The binder covered a surface of the glycine cleavage system H protein, from an unclassified Spirochaetota bacterium, built from short strands and their connecting loops. Acidic side chains lay there alongside exposed valines and a tyrosine. The binder was a helical miniprotein of 92 residues that faced this surface with its second and third helices.

Target sequence: MERKFTKEHEWISCEKGVCTVGISNYAQKELGDVVYVSLTKDIGDKVNKGDDVAEIESVKSVSQIYAPVAGEVAEFNSIFEDESQSGAVNEDPYGKGWIFKLKISDEKELNDLLSEKDYEDYIKTL

Starting binder sequence: GLEEVVEAIRELVEELRGVEGSEAARAAADYTERELRRFEREYLDRGIRSEEERRKARKELKRIFERVARQLRIHGAANEEKIDRVRRMLDQ

Predicted structure:
Amino acid sequence: MERKFTKEHEWISCEKGVCTVGISNYAQKELGDVVYVSLTKDIGDKVNKGDDVAEIESVKSVSQIYAPVAGEVAEFNSIFEDESQSGAVNEDPYGKGWIFKLKISDEKELNDLLSEKDYEDYIKTL
Amino acid sequence: GLEEVVEAIRELVEELRGVEGSEAARAAADYTERELRRFEREYLDRGIRSEEERRKARKELKRIFERVARQLRIHGAANEEKIDRVRRMLDQ
């Protein structure tokens, strides 16, 4: 529900143990035009906080997207199975541009993440 | 074997690195080279011991290959015949 953020520019929003993950508006601006999005894990893989789970390619760079909390990879956004839809990350990073979902058992890990306010303060220091 | 595929992909990475005046191309090449070295450590140095492990290894190499192919196209440096040859190596 409430989005939390990492310093690596992921956002996460959880409901009933299922969390949706994407990248922030700041991150998509820094990347430029996104041309490809993929998982680096399989559906069902267990990951720890900070493990790479996905990858974004843009005209400017290739970047890893990390797990904000420990969990099991539950879903990849099927919109990205079509390369022509990769721009959803740029157009709507908090909505249709979500990237993967994690199934988590311990929502307390979210308490270690930045609130939107603290994240906005953090990116001002960059 | 998979070692031959890794070296074929590495050749494409070096073509990407050689794109004149492109910091983005060099960065993508460096990123991909680190992935190939990780692949070598995780799969080749230990030896592949099952069909399941071999399938996962091929899937990972295909992901790496497809990225360098996309990056070569983005930077106007793609040799499609060479790219197709590597793709066929992965598909066998």

All structures were predicted, and each effect came from comparing modelled interfaces, not from measurement. Every substitution was made in the binder, and each mutant was compared with the parent sequence, meaning the best design up to that point.

The first mutant combined Tyr31 to Ser with Arg70 to His. Tyr31, in helix 2, had hydrogen-bonded to target Glu55 and rested against target Val62 and Gln64, while Arg70, in helix 3, had lain against target Tyr36 and paired with target Glu57. Predicted binding was much weaker, and the parent was kept. The mutant could not be placed reliably on the target. Both replacements were shorter and may have fallen short of these partners, but their effects could not be separated.

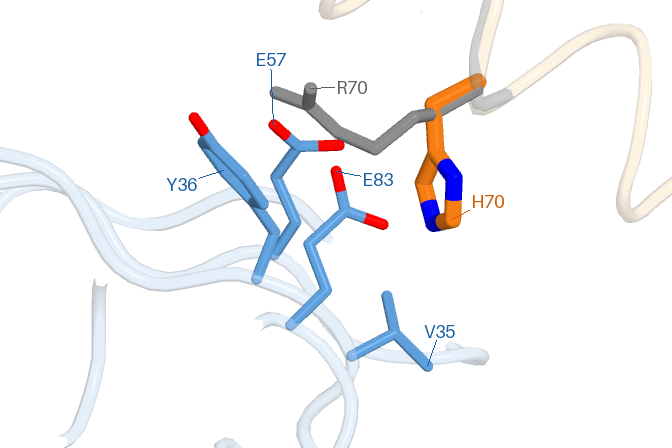
Arg70 to His, overlaid on the parent's pose near target Val35, Tyr36, Glu57 and Glu83, with the old side chain gray, the new one orange and target residues blue. In every panel, a dashed line is a polar contact in that particular model; some don't hold up in repeat predictions, and the text doesn't count them.

Ala28 to Val altered a helix 2 residue that had only grazed target Val62. The calculation strongly favored it, and this mutant became the parent. Val28 sat against target Ser61 and Val62, suggesting that the branched nonpolar side chain filled space that alanine had left open. Binder Arg70 gained a salt bridge to target Glu83 and binder Gln71 a hydrogen bond to the backbone of target Ser58, although Tyr31 drew away from target Glu55 and Gln64.

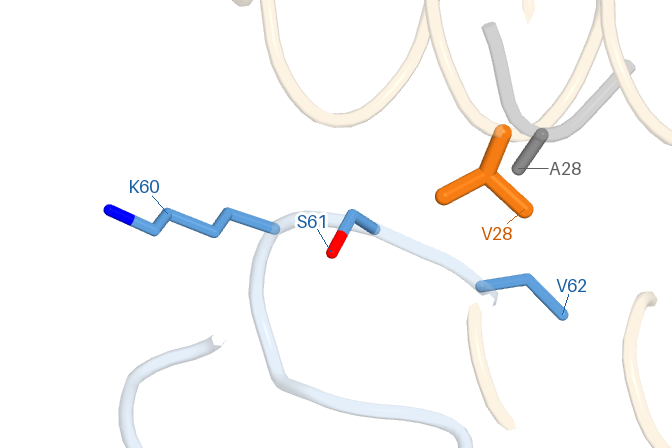
Ala28 to Val, with target Lys60, Ser61 and Val62.

Glu35 to Met, Glu52 to Ile and Arg63 to Tyr were made together. The glutamates had been near like charges, target Glu55 and Asp42 respectively, and Arg63 had contacted target Thr40 and formed a salt bridge with Glu55. The combination was computed to be highly unfavorable and was dropped. No dependable binding mode emerged. Losing the arginine may have outweighed any relief of repulsion, although that substitution was not tested alone.

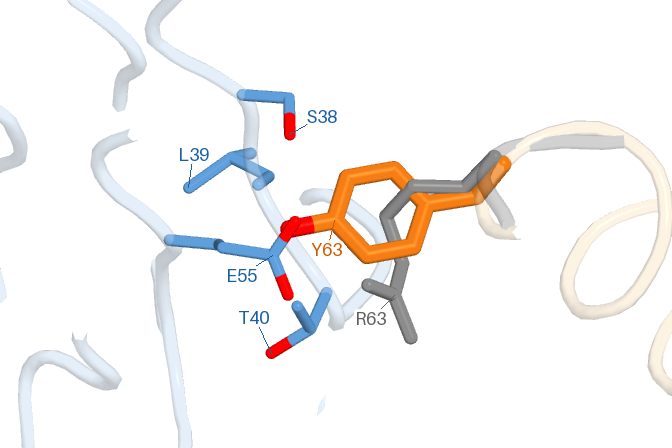
Arg63 to Tyr, overlaid on the parent's pose, with target Ser38, Leu39, Thr40 and Glu55.

Another mutant carried Tyr31 to Met and Arg70 to Val. In this parent, Tyr31 leaned on target Val62, and Arg70 lay along target Tyr36 while pairing with target Glu57 and Glu83. The calculation strongly disfavored the pair, leaving the parent in place. The position of the binder became uncertain. Methionine lacks the flat ring of tyrosine and valine lacks the reach and charge of arginine, so either could have been responsible.

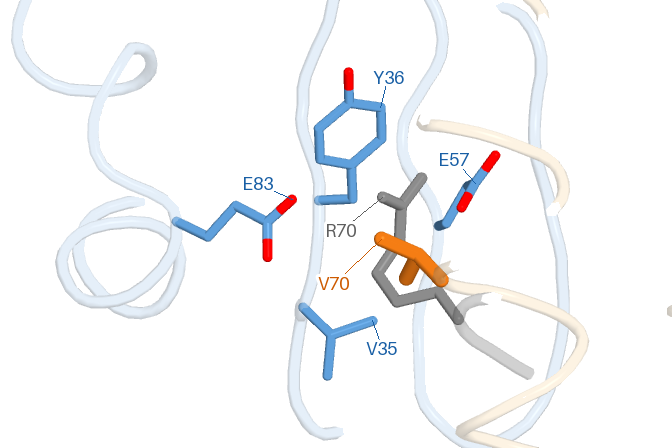
Arg70 to Val, with target Val35, Tyr36, Glu57 and Glu83.

Tyr31 to Leu was combined with Arg67 to Asn and Gln71 to Phe. Tyr31 had touched target Val62; Arg67 had paired with target Glu55 and contacted Glu57 and Val62; Gln71 had hydrogen-bonded to target Glu57 and the Ser58 backbone. The set was predicted to be severely deleterious and was discarded. The modelled complex was too uncertain to assign contacts. A phenylalanine side chain cannot make the hydrogen bonds of glutamine, which offered one explanation among several.

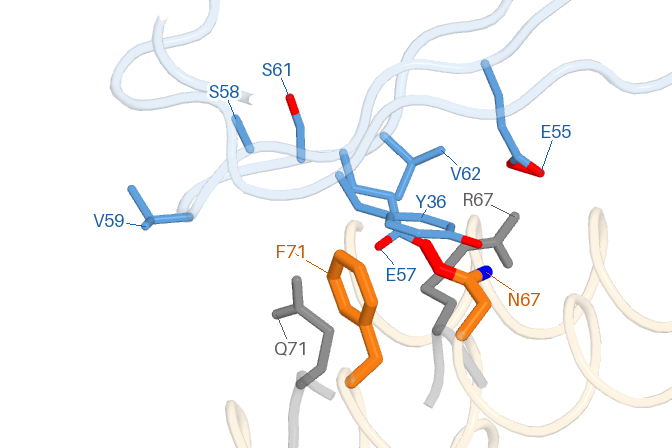
Gln71 to Phe and Arg67 to Asn, with target Tyr36, Glu55, Glu57, Ser58, Val59, Ser61 and Val62.

Lys59 to Asn replaced a helix 3 residue that had formed a salt bridge with target Asp42. The substitution was predicted to be neutral, and the lysine stayed. Asn59 made no persistent contact with the target. The bridge therefore seemed to contribute little, as is common for ion pairs exposed to water.

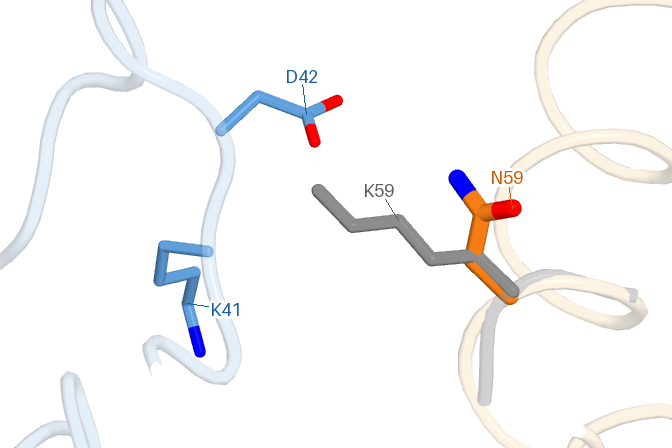
Lys59 to Asn, with target Lys41 and Asp42.

Glu35 to Met was then tested alone, at the helix 2 position that had placed a carboxylate near target Glu55. Predicted binding was stronger, and Met35 was carried forward. It only brushed target Glu55 and Gln64, but binder Tyr31 regained contact with Glu55 and binder Arg38 paired with target Asp52. The benefit probably came more from removing repulsion than from new packing. It also pointed to the other substitutions as the problem in the earlier mutant containing Met35.

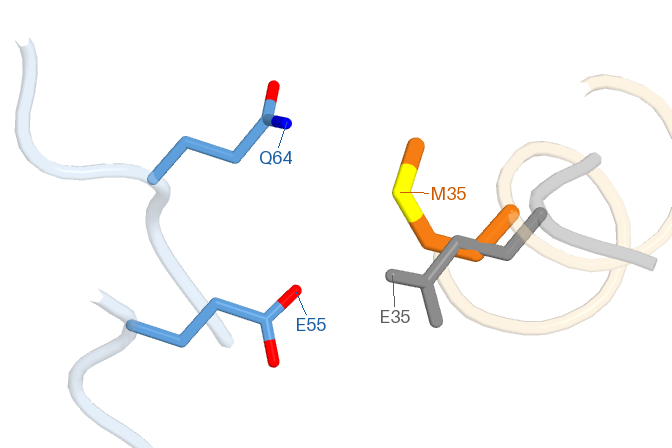
Glu35 to Met, with target Glu55 and Gln64.

Arg38 to Glu reversed the charge of the helix 2 residue paired with target Asp52. This was computed to be unfavorable and was not adopted. Glu38 found no lasting partner, and contacts from binder Lys56 to target Asp45 and from binder Arg63 to target Thr40 also disappeared. A carboxylate was presumably a poor match for this acidic patch.

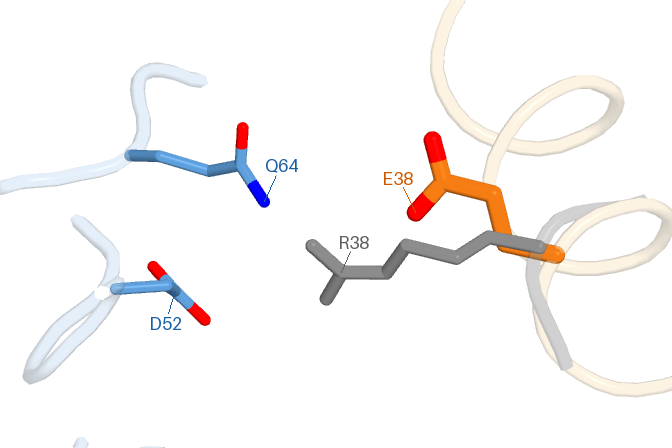
Arg38 to Glu, with target Asp52 and Gln64.

Ala24 to Gly and Ala27 to Asn changed helix 2 beside target Lys60, which Ala24 had rested against and Ala27 had scarcely reached. The pair was favored by the calculation, and both entered the parent sequence. Gly24 made only light contact with target Val59 and Lys60, whereas Asn27 hydrogen-bonded to the Lys60 backbone. That bond was a plausible source of the gain, though the glycine might also have made room for the loop.

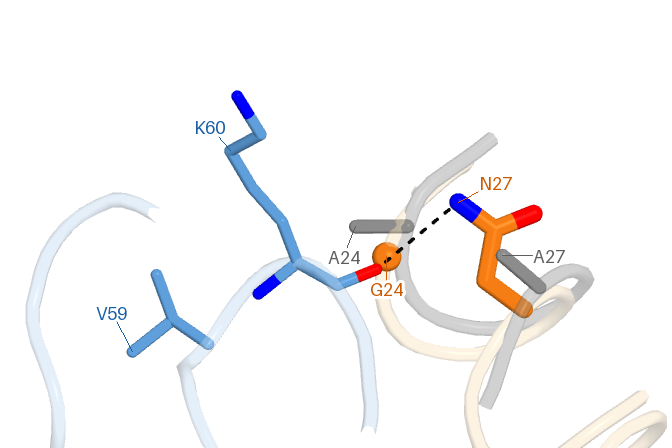
Ala24 to Gly and Ala27 to Asn, with target Val59 and Lys60.

Gly24 to Glu, Arg38 to Glu and Glu66 to Ala came together. Gly24 had skirted target Val59 and Lys60, Arg38 had paired with target Asp52, and Glu66 had made no regular contact. Predicted binding was far weaker, so the parent stood. Glu24 lay against Lys60, and neither Glu38 nor Ala66 engaged the target. Binder Asn27 lost its hydrogen bond and binder Val28 left target Val62, although Arg67 gained a salt bridge to target Glu57. Crowding at position 24 may have compounded a charge reversal already disfavored alone.

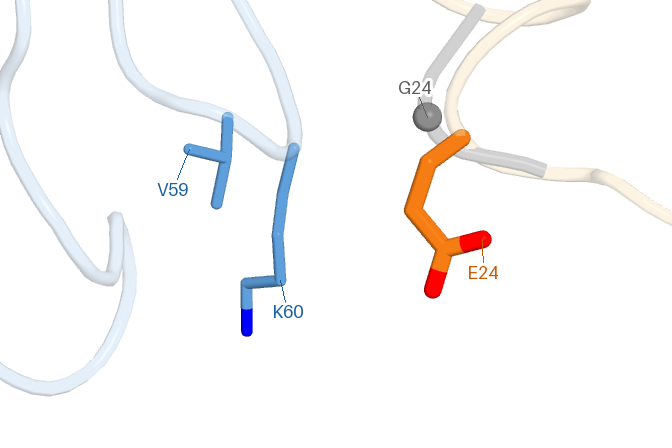
Gly24 to Glu, with target Val59 and Lys60.

Met35 to Leu was paired with Arg55 to Leu. Met35 had lightly touched target Glu55 and Gln64, and Arg55, in helix 3, had formed a salt bridge with target Asp42. The calculation heavily disfavored this mutant, and it was set aside. Neither leucine held a target contact, and binder Tyr31 withdrew from Glu55 and Gln64. The lost charge or the branched shape at position 35 could each have unsettled the interface.

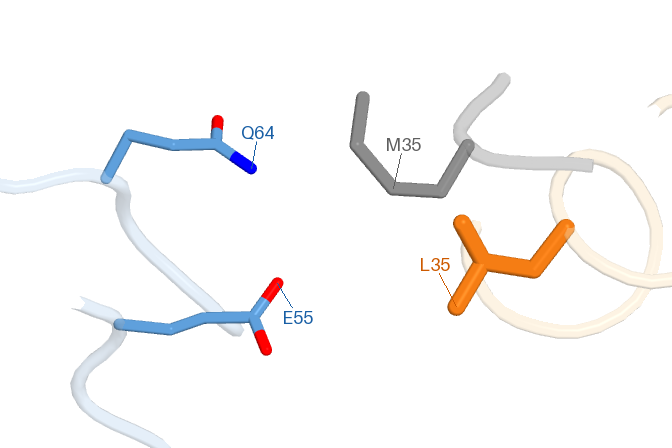
Met35 to Leu, with target Glu55 and Gln64.

Asn27 to Asp exchanged the amide that had hydrogen-bonded to the backbone of target Lys60 for a carboxylate. The change was predicted to be deleterious, and asparagine was retained. Asp27 kept only marginal contact with Lys60. Because the two side chains are nearly the same size, the likely explanation was that asparagine can donate a hydrogen bond to a backbone carbonyl and aspartate cannot.

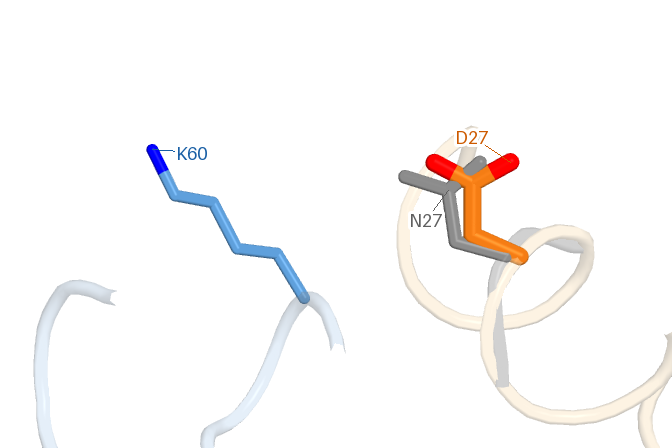
Asn27 to Asp, with target Lys60.

Tyr31 to Asn removed the ring that had lain across target Glu55, Val62 and Gln64 and the hydroxyl bonded to Glu55. Predicted binding fell sharply, and the parent was unchanged. Asn31 hardly reached Val62, while binder Arg55, Lys56 and Arg63 lost contacts with target Asp42, Asp45 and Thr40, respectively. The tyrosine thus appeared to seat the wider interface, consistent with the earlier mutants bearing Ser, Met or Leu here.

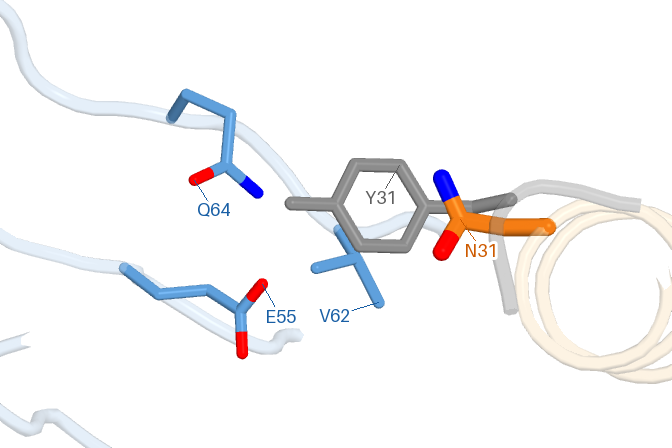
Tyr31 to Asn, with target Glu55, Val62 and Gln64.

Leu2 to Phe in helix 1 accompanied Glu60 to Phe and His75 to Arg in helix 3. None of the original residues had consistently touched the target. The combination was computed to be favorable, and all three were kept. Arg75 hydrogen-bonded to the backbone of target Val59, while the phenylalanines remained out of contact. The longer reach of arginine offered the most direct explanation, but indirect effects of the other substitutions could not be excluded.

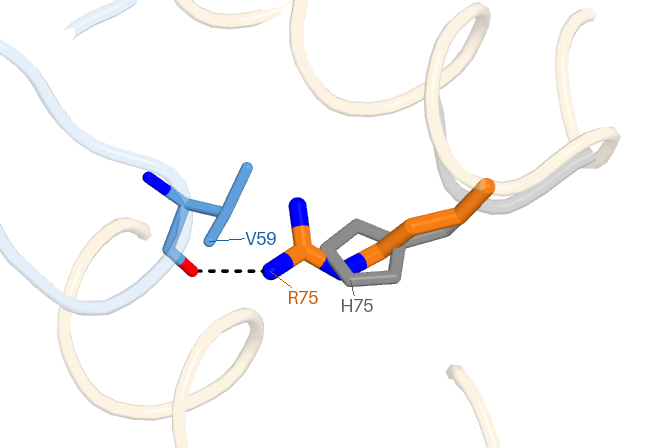
His75 to Arg, with target Val59.

Arg67 to Ser and Arg75 to Tyr followed. Arg67 had paired with target Glu55 and lain against Glu57, and Arg75 had bonded to the target Val59 backbone. Predicted binding was weaker, and neither substitution was retained. Ser67 hydrogen-bonded to Glu57 and Tyr75 preserved the backbone bond, but binder Gln71 fitted less closely against Glu57. Reduced packing or the combined loss of positive charge may have been responsible.

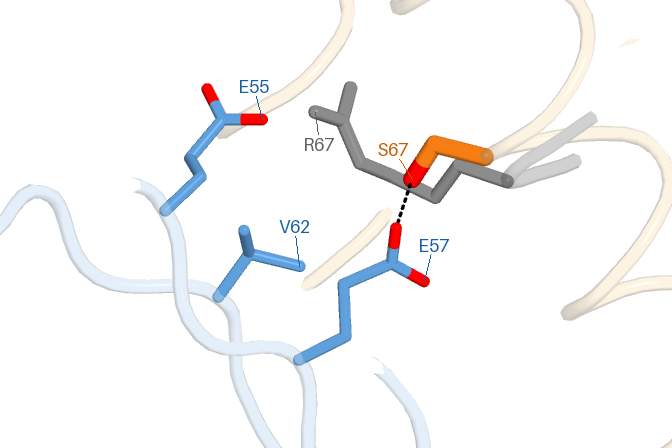
Arg67 to Ser, with target Glu55, Glu57 and Val62.

Lys56 to Asn altered a helix 3 residue that had been in faint contact with target Asp42 and Asp45. It was disfavored by the calculation, so Lys56 remained. Asn56 did not engage the target. The slight contacts hardly explained the result, although the lysine may have attracted these aspartates at a distance.

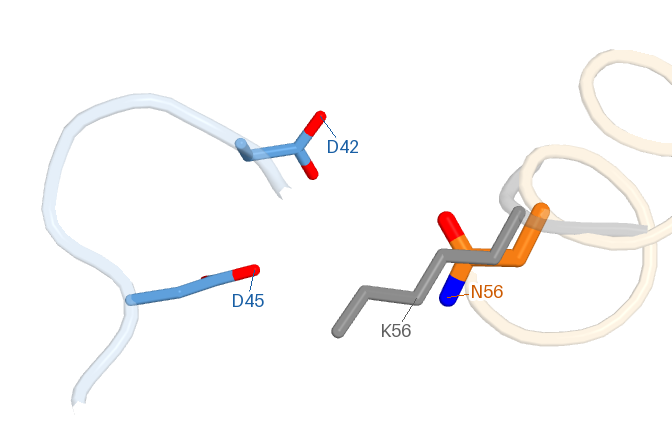
Lys56 to Asn, with target Asp42 and Asp45.

Lys59 to Leu was made with Gln71 to Lys. Lys59 had paired with target Asp42, and Gln71 had hydrogen-bonded to target Glu57 and the Ser58 backbone. The pair was predicted to be strongly deleterious and was rejected. No reliable arrangement of the complex was obtained. Since position 59 had tolerated asparagine, suspicion fell mainly on the loss of the Gln71 amide, which can both donate and accept hydrogen bonds, though this was not isolated.

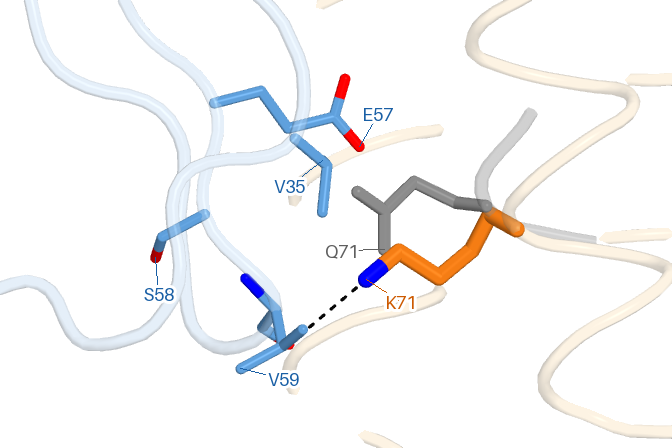
Gln71 to Lys, with target Val35, Glu57, Ser58 and Val59.

Arg67 to Val replaced the side chain that had paired with target Glu55 and rested against Glu57. Predicted binding was essentially unchanged, and the parent was kept. Val67 maintained contact with Glu57, while binder Arg63 and Arg70 settled against Glu55 and Glu57, respectively. The salt bridge from position 67 thus appeared dispensable, perhaps because the neighboring arginines compensated.

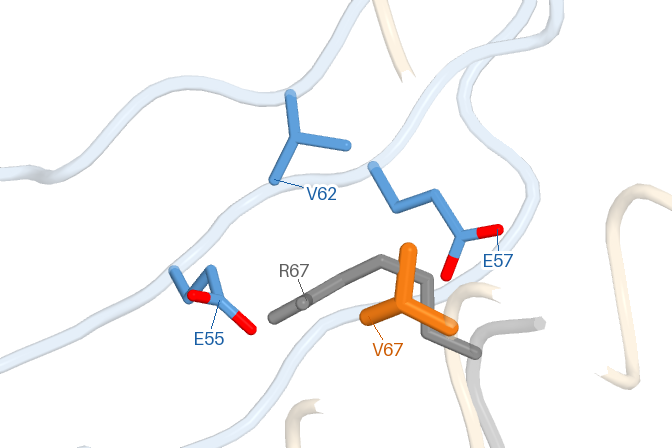
Arg67 to Val, with target Glu55, Glu57 and Val62.

The best design overall carried Phe2, Gly24, Asn27, Val28, Met35, Phe60 and Arg75. Its predicted binding was much stronger than that of the starting design, and its interface was modelled with confidence.

Final binder sequence: GFEEVVEAIRELVEELRGVEGSEGARNVADYTERMLRRFEREYLDRGIRSEEERRKARKFLKRIFERVARQLRIRGAANEEKIDRVRRMLDQ

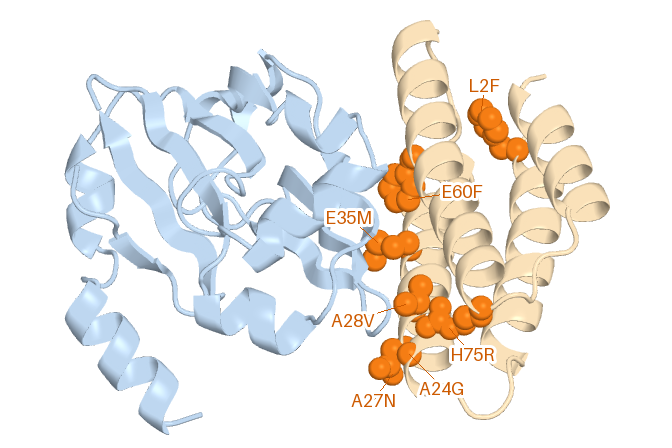
The final complex, with the target pale blue, the binder pale orange and side chains that differ from the start shown as orange spheres.

Taken together, the predictions favored a close fit against the target segment from Glu55 to Gln64. The clearest preferences were for tyrosine at binder position 31 and a compact nonpolar valine at 28, both beside target Val62. Binder Ile74 added nonpolar contact with target Val35 and Val59. Hydrogen-bond donors suited the exposed backbone of target Ser58, Val59 and Lys60, and were supplied by binder Gln71, Arg75 and Asn27, with a small residue at 24.

Around this core, the calculation favored positive charge facing the target's acids, at binder positions 38 and 56 and, on the evidence of combined mutants only, at 55, 63 and 70. Not every salt bridge mattered, since positions 59 and 67 tolerated asparagine and valine, respectively. The predictions argued against acidic side chains at 27, 35 and 38, against replacing Tyr31 and, less certainly, against replacing Gln71 or enlarging residue 24.